# An antibody against the N-terminal domain of arginine kinase

The target is the phosphagen kinase N-terminal domain of arginine kinase from Anthopleura japonica. The site combines helices near the domain's end with neighbouring loops.

Target sequence: KSKNAFPDPLNDPKCNPKSLVKKYLTPKVFESLKNKKTKLGITLWDCINSGVVNLDSGVGVYAGDEESYTLFGPLFDAIIEDYHS

Starting antibody Fv: VH: EVQLVQSGAEVKKPGASVKVSCKASGYTSTSYIMHWVRQAPGQGLEWIGGILHKSGKPKYRQKFQGRVTMTADTSTSTVYMELSSLRSEDTAVYYCARGYILIGVYYTGVILDVWGQGTLVTVSS VL: DVQVTQSPSSLSASVGDRVTITCRSSQSYDKYDYRNDISWYLHKPGKAPQLLIYEVSNRFSGVPDRFSGSGSGTDFTLTISSLQPEDFATYYCMQDSRSRLTFGQGTKVEIK

Predicted complex (target, then binder):
Amino acid sequence: KSKNAFPDPLNDPKCNPKSLVKKYLTPKVFESLKNKKTKLGITLWDCINSGVVNLDSGVGVYAGDEESYTLFGPLFDAIIEDYHS
Amino acid sequence: EVQLVQSGAEVKKPGASVKVSCKASGYTSTSYIMHWVRQAPGQGLEWIGGILHKSGKPKYRQKFQGRVTMTADTSTSTVYMELSSLRSEDTAVYYCARGYILIGVYYTGVILDVWGQGTLVTVSS
Amino acid sequence: DVQVTQSPSSLSASVGDRVTITCRSSQSYDKYDYRNDISWYLHKPGKAPQLLIYEVSNRFSGVPDRFSGSGSGTDFTLTISSLQPEDFATYYCMQDSRSRLTFGQGTKVEIK
């Protein structure tokens, strides 16, 4: 429940092994992004919360607004590059 | 406002090459794919390929592999599509389209939400 | 190798008619593998294509509610509940699979 702690459910064996949020939201990336907020008030947690709750998803993250793609680029750029690969 | 502005119409002879530009404005292009789609007279829409702006990495439809080159210039927010060894069948309107990757818990997909105005390329002898 | 087949290739209809266009994909939609979905586009001569429906059933911004999408697995449908004069156009479904795009052949909707 702590928004400042890495989301433990992503380490659960039940998490979809193909999940993009599991693959690319490392503790290092999380720490670099956890305190950032877009102009419209979107946080990293806003983008990942549904994926942390829904471990069966192959994605597990969404961009809360257009600025999210840029502000949370270390996460979203990696996901986009994987999708395009 | 997001806009894609393409270079003007081209007339080419068979065997030549054409290079069409697509300049993006009104958004940060680093996290989007620019796709190219064409429509020949009397035909449907045909995907040619796409390029991830940030990495410059392209994917091409197999049909065009070896004849198409896509490049991106991040400093000018411009993407280029070059088609070589032109044939009369390549006569078409060529569109660039922004591949907005809609990322959600249960969907991943490219939607083409913004399109350029189109560039007519005519290949005639 | 994804194939997308639309039906019919053309149709004639009157203003006010209900129109149904189908799209069949050789690749099944799978929400758990983050693979692709179906989107629908409208294209009028002399204009750029326009996005209508994404993720099978979601209307894009500004799209009138007479347009609806449905389907699952390999079979998808675009429905126009009451055809308007501005709806005479060619309609395309498109399937995205890891940034490789495949359009259906198109369905031309003409005035009767």

H: and L: mark the antibody's heavy and light chains, and target residues have no prefix. Numbering is sequential along each chain. Every structure and effect described here comes from comparing computed models, not from measurement.

## CDR-H3 and its surroundings

Trial 1. H:S29 has no stable contact, H:I101 touches Y69 and I80, and H:T108 rests against Y83. Does H:S29Y/H:I101V/H:T108I compromise binding relative to the starting design?

Prediction: No, it's a large improvement, and this becomes the running best. H:Y29 reaches Y69, H:V101 keeps the old contacts, and H:I108 lies against V59 and Y83, with a backbone hydrogen bond to the latter. Added nonpolar contact probably helps, though no mutation can be credited alone.

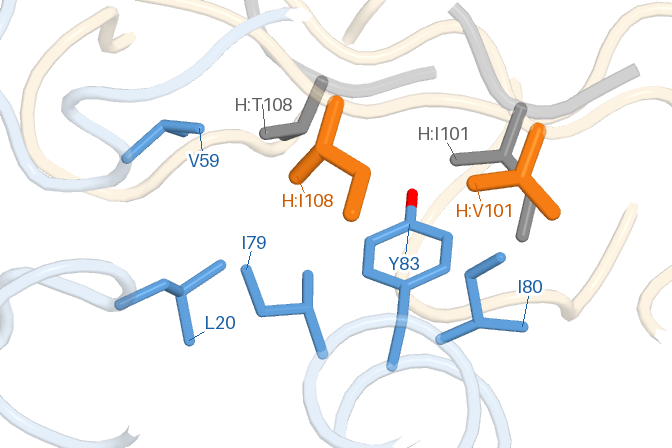
H:T108I and H:I101V near V59, I80 and Y83, with old side chains gray, new ones orange and target residues blue. Here and below, any dashes link polar atoms that lie close in one sampled model; some don't hold up in repeat predictions, and the text doesn't count them.

Trial 2. H:I103 sits among V61, Y69, F76 and I80, H:G104 skims the V59–Y62 loop, and H:I108 meets V59 and Y83. How does H:I103V/H:G104R/H:I108P affect affinity?

Prediction: Affinity decreases. H:V103 trades I80 for I79 and gains backbone hydrogen bonds, H:R104 only brushes the loop, and H:P108 loses the bond to Y83. A smaller side chain in the hydrophobic patch, or proline's rigidity, may be responsible.

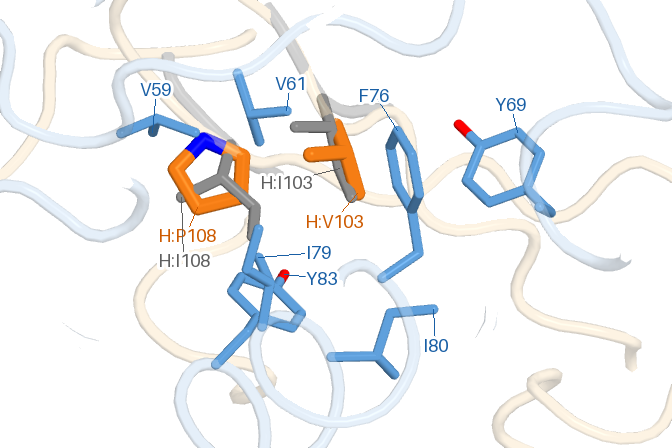
H:I103V and H:I108P among V59, V61, F76, I80 and Y83.

Trial 3. H:L102 grazes Y69, H:G104 skims the V59–Y62 loop, and L:I38 has no lasting contact. Is H:L102I/H:G104R/L:I38L something I'd regret ordering, binding-wise?

Prediction: No, it improves binding, and all three mutations carry forward. Only H:R104 gains a contact, lying against Y62. Arginine suits aromatic rings, which may explain the gain, although trial 2 suggests that this contact depends on its neighbours.

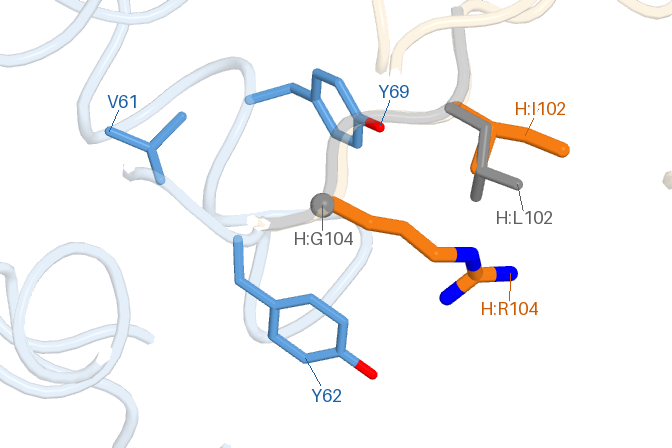
H:G104R and H:L102I beside V61, Y62 and Y69.

## Around H84 and Y69

Trial 4. H:I33 leans on H84, which H:I51 scarcely reaches. Does H:I33V/H:I51Y compromise binding relative to the running best?

Prediction: No, it roughly matches it, so the running best stays. H:V33 still meets H84, while H:Y51 finds no stable partner. A smaller branched side chain seems sufficient beside this histidine.

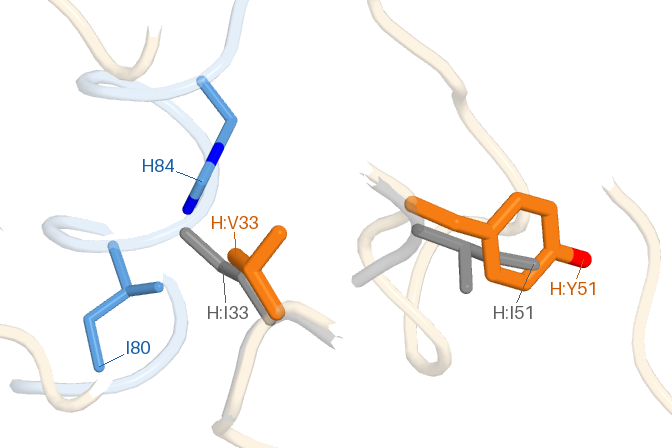
H:I33V and H:I51Y near I80 and H84.

Trial 5. H:L52 touches E81 and H84, and H:K57 hydrogen-bonds to H84 through its backbone. What does H:L52H/H:K57S do to affinity?

Prediction: There is no discernible effect, and neither mutation is kept. H:H52 covers the same residues, and H:S57 preserves the backbone bond, which presumably does not need lysine's side chain.

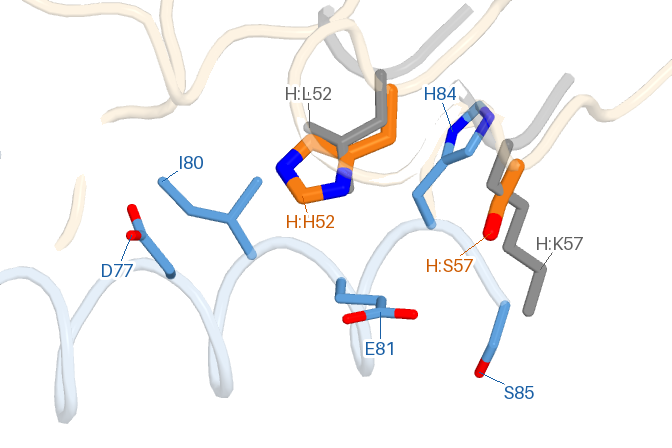
H:L52H and H:K57S beside E81, H84 and S85.

Trial 6. H:S31 hydrogen-bonds to D77, H:I51 grazes H84, and H:Y100 lies against Y69. Would I regret ordering H:S31V/H:I51Q/H:Y100L?

Prediction: Probably; binding gets worse. H:V31 touches Y69 but lacks a hydroxyl for D77, H:Q51 stays marginal, and H:L100 loses hold of Y69. Giving up the polar bond, the aromatic contact or both could explain the decline.

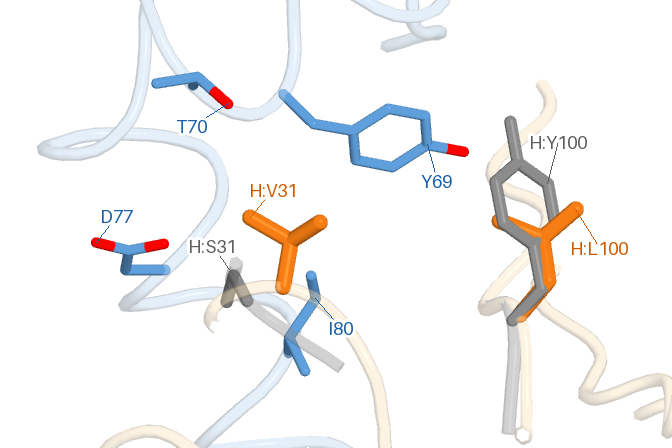
H:S31V and H:Y100L near Y69 and D77.

Trial 7. H:Y29 touches E66 and Y69, H:I33 meets H84, and L:R98 rests on Y83 and bonds to it through the backbone. Does H:Y29M/H:I33T/L:R98G compromise binding?

Prediction: No, it about equals the running best, which is retained. H:M29 disengages, H:T33 keeps H84, and L:G98 keeps just the backbone bond. The side chains of H:Y29 and L:R98 therefore look dispensable.

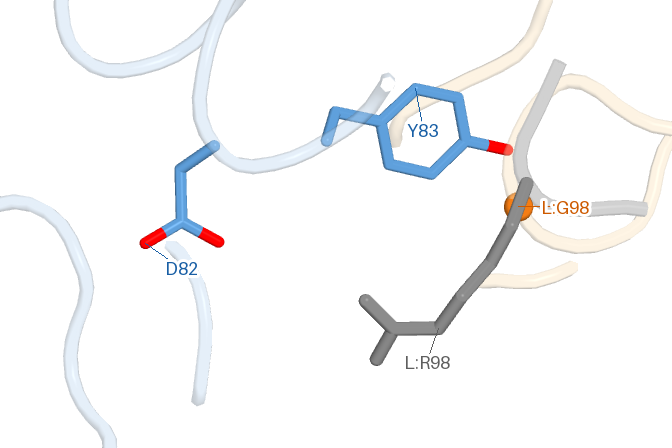
L:R98G beside D82 and Y83.

## The S50–Y62 stretch and the Y83–S85 end

Trial 8. H:Y29 touches E66 and Y69, while H:V105 meets S50 and makes backbone hydrogen bonds to S57, G60 and V61. How does H:Y29V/H:V105D affect affinity?

Prediction: Affinity is essentially unchanged, and the pair is set aside. H:V29 loses contact, while H:D105 retains the backbone bonds and adds a hydrogen bond to S50. The grip here seems to come mostly from the main chain.

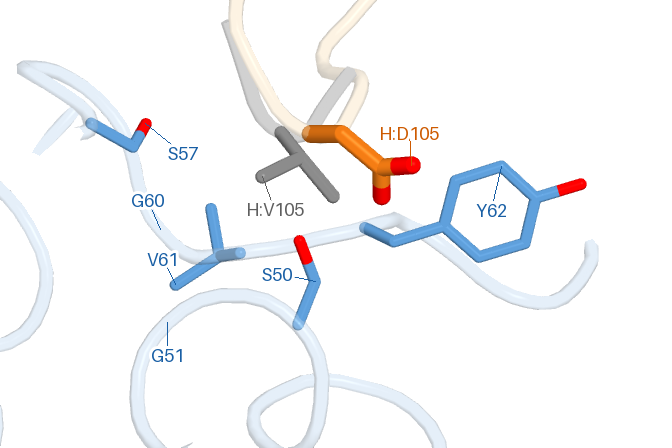
H:V105D with S50, S57, G60 and V61.

Trial 9. H:R104 lies against Y62, and H:I108 against V59 and Y83. Is H:R104G/H:I108T something I'd regret ordering?

Prediction: Probably; binding gets much worse. H:G104 merely skims the loop, and H:T108 holds Y83 but not V59. These reversions suggest that at least one of the side chains contributes substantially to the earlier gains.

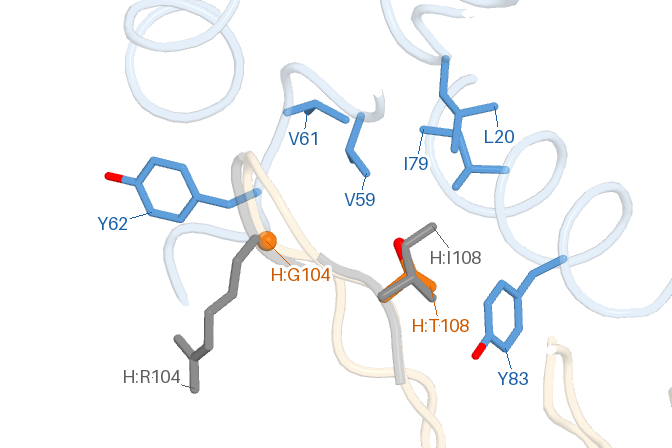
H:I108T and H:R104G near V59, Y62 and Y83.

Trial 10. H:K59 hydrogen-bonds to the backbone of H84 and S85, H:I102 grazes Y69, and L:D96 hydrogen-bonds to Y83. Does H:K59L/H:I102L/L:D96F compromise binding?

Prediction: Yes, it compromises it. H:L59 touches H84 and L:F96 touches Y83, both without hydrogen bonds, while H:L102 remains peripheral. Nonpolar contact appears a poor substitute for polar partners at this end of the site.

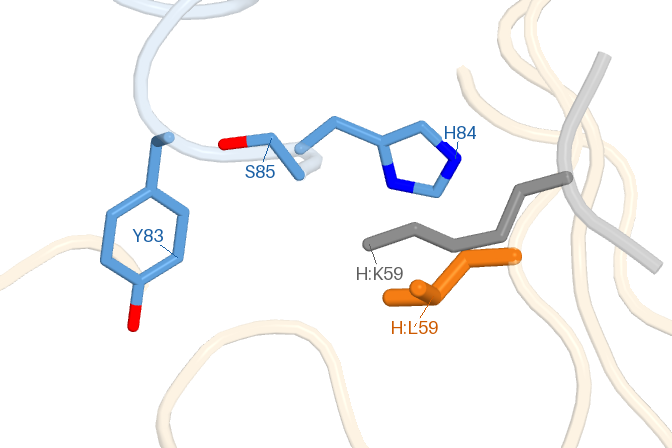
H:K59L beside Y83, H84 and S85.

Trial 11. H:K59 bonds to H84 and S85, H:R98 scarcely reaches E66, and H:V105 touches S50 while gripping the adjacent loop. What is the effect of H:K59Y/H:R98H/H:V105W on affinity?

Prediction: Affinity decreases. H:Y59 touches H84 but loses the hydrogen bonds, H:H98 has no stable contact, and H:W105 gains no partners despite its bulk. As in trial 10, losing lysine's bonds is a plausible cause.

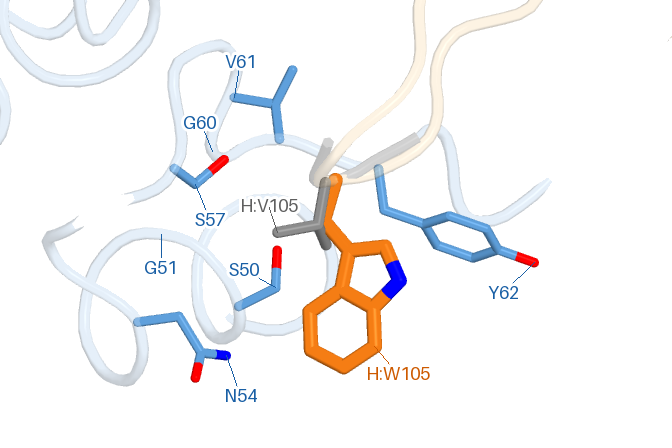
H:V105W with S50, S57, G60 and V61.

## CDR-H1, CDR-H2 and the rim

Trial 12. H:P58 brushes H84, and L:D37 has no lasting target contact. Would I regret ordering H:P58A/L:D37L?

Prediction: No, it improves binding slightly and becomes the running best. Neither new residue gains a contact, but H:I33 now touches Y83, H:K57 leans on H84, and H:K59 on S85. Any benefit is probably indirect, through how the loops settle.

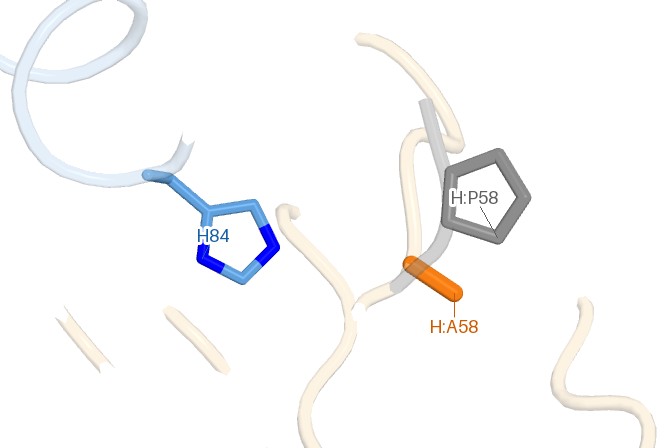
H:P58A near H84.

Trial 13. H:Y29 now has no stable contact, H:G50 bonds to H84 through its backbone, and L:R98 grazes Y83. Does H:Y29I/H:G50H/L:R98W compromise binding relative to the running best?

Prediction: Yes, binding weakens. H:I29 stays disengaged, H:H50 touches H84 without the bond, and L:W98 makes a backbone bond to Y83. Added bulk may disturb the fit around H84, which also loses its bond to H:K57.

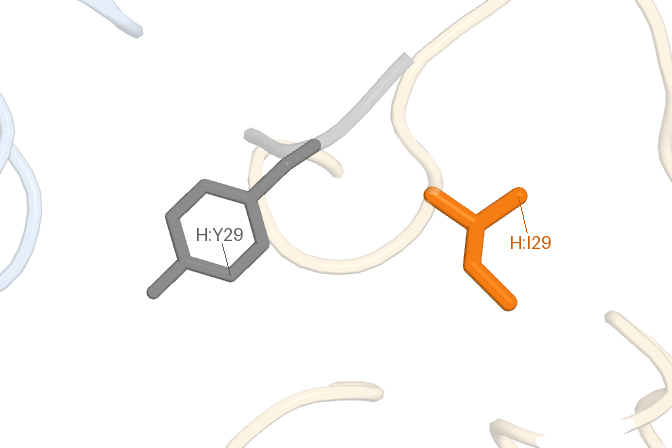
H:Y29I with the old binder laid onto the new pose, and no target residue close enough to draw.

Trial 14. H:S31 hydrogen-bonds to D77, H:I102 brushes Y69, and L:S97 has no regular partner. How does H:S31G/H:I102L/L:S97Y affect affinity?

Prediction: Affinity decreases. H:G31 only grazes I80, and the other two gain nothing. Losing serine's hydroxyl would fit trial 6, though a salt bridge from L:K31 to D56 also disappears.

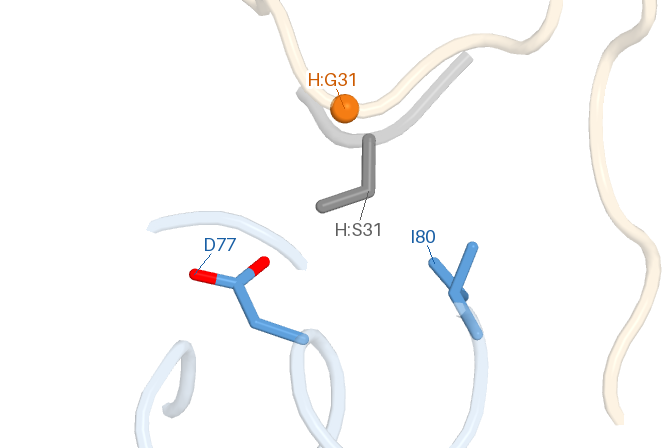
H:S31G near D77 and I80.

## The N54–S57 loop and the D77–H84 helix

Trial 15. H:Y106 hydrogen-bonds to N54 and D56, H:G109 skims Y83, and L:S99 bonds to Y83 and H84. Is H:Y106H/H:G109L/L:S99T something I'd regret ordering?

Prediction: Probably; binding gets far worse. The pose shifts and those hydrogen bonds vanish. H:H106 still touches D56 and S57, and L:T99 touches H84, but H:L109 has no stable contact. Lost polar anchors or crowding where glycine sat could each contribute.

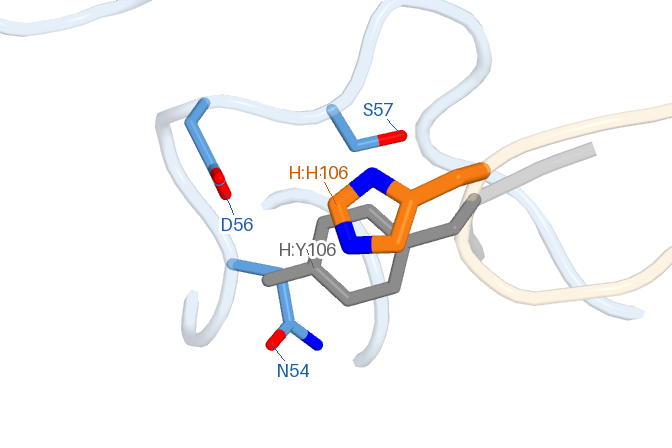
H:Y106H beside N54, D56 and S57.

Trial 16. H:V101 touches I80 and makes a backbone bond to Y69, while L:D96 hydrogen-bonds to Y83. Does H:V101S/L:D96W compromise binding?

Prediction: Yes, it does. H:S101 keeps those contacts and adds a bond to H84, but L:W96 leaves Y83 for H84 and the antibody shifts. Together with trial 10, this suggests that Y83 prefers a small hydrogen-bond acceptor here to an aromatic ring.

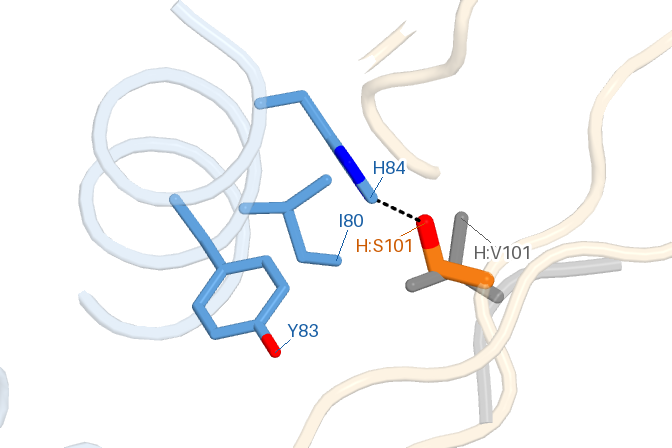
H:V101S near I80, Y83 and H84.

Trial 17. H:K54 forms a salt bridge with D77, H:Y106 bonds to N54 and D56, and H:G109 skims Y83. What does H:K54H/H:Y106K/H:G109T do to affinity?

Prediction: Affinity decreases. H:H54 offers D77 only a hydrogen bond, H:K106 hardly engages the loop, and H:T109 stays marginal. The lost salt bridge may matter, and a positive charge near D56 apparently cannot replace tyrosine's ring and hydroxyl.

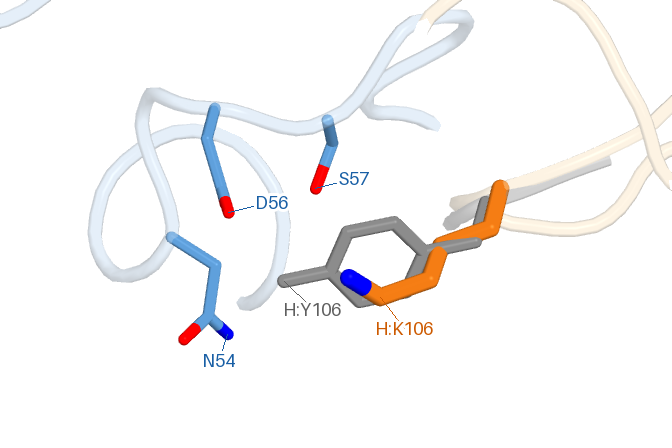
H:Y106K beside N54, D56 and S57.

Trial 18. H:I33 touches Y83 and H84, H:K57 meets H84 and S85, and H:R104 lies against Y62. Would I regret ordering H:I33F/H:K57R/H:R104Y?

Prediction: Probably; binding gets worse. H:F33 trades Y83 for I80, H:R57 leaves S85 and forms a salt bridge with E81, and H:Y104 only brushes Y62. The weakened Y62 contact echoes trial 9 and may outweigh the new bridge.

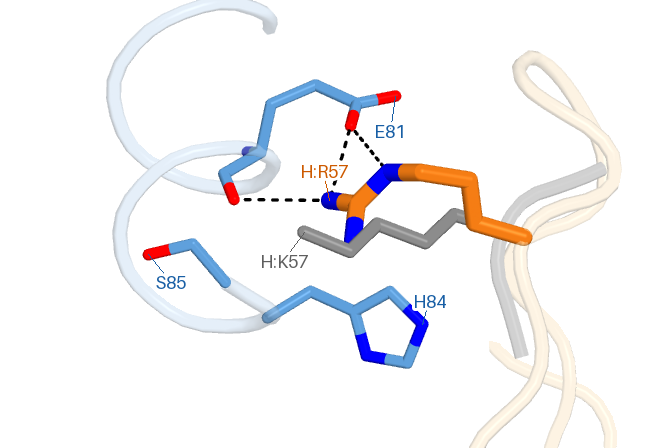
H:K57R with E81, H84 and S85.

## The whole interface

The overall best is the design from trial 12, predicted to bind far better than the start, with a confidently modelled interface. It carries H:S29Y/H:P58A/H:I101V/H:L102I/H:G104R/H:T108I/L:D37L/L:I38L.

Final sequences: VH: EVQLVQSGAEVKKPGASVKVSCKASGYTYTSYIMHWVRQAPGQGLEWIGGILHKSGKAKYRQKFQGRVTMTADTSTSTVYMELSSLRSEDTAVYYCARGYVIIRVYYIGVILDVWGQGTLVTVSS VL: DVQVTQSPSSLSASVGDRVTITCRSSQSYDKYDYRNLLSWYLHKPGKAPQLLIYEVSNRFSGVPDRFSGSGSGTDFTLTISSLQPEDFATYYCMQDSRSRLTFGQGTKVEIK

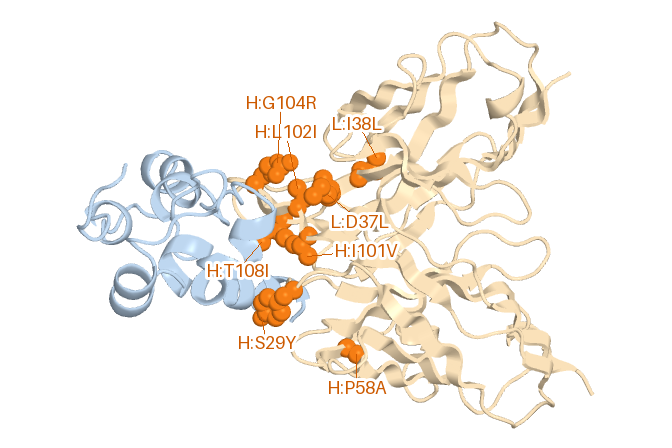
The final complex, with the target pale blue, the binder pale orange and side chains that differ from the start as orange spheres.

The predictions favor a CDR-H3 with branched hydrophobic side chains: H:I103 among V61, Y69, F76 and I80, and H:I108 across V59 and Y83. Along the target's loop, they favor H:R104 against Y62, backbone hydrogen bonds from H:V105, and the ring and hydroxyl of H:Y106 at N54 and D56.

Around this core, they favor polar partners: H:S31 and H:K54 for D77, H:K59 for the backbone at S85, and L:D96 and L:S99 for Y83 and H84. H:Y29, H:L52 and L:R98 appear more forgiving.

Because mutations come in groups, these preferences remain inferences. The predictions favor keeping H:G50 and H:G109 small, avoiding proline in place of H:I108, and not exchanging hydrogen-bonding side chains for nonpolar bulk.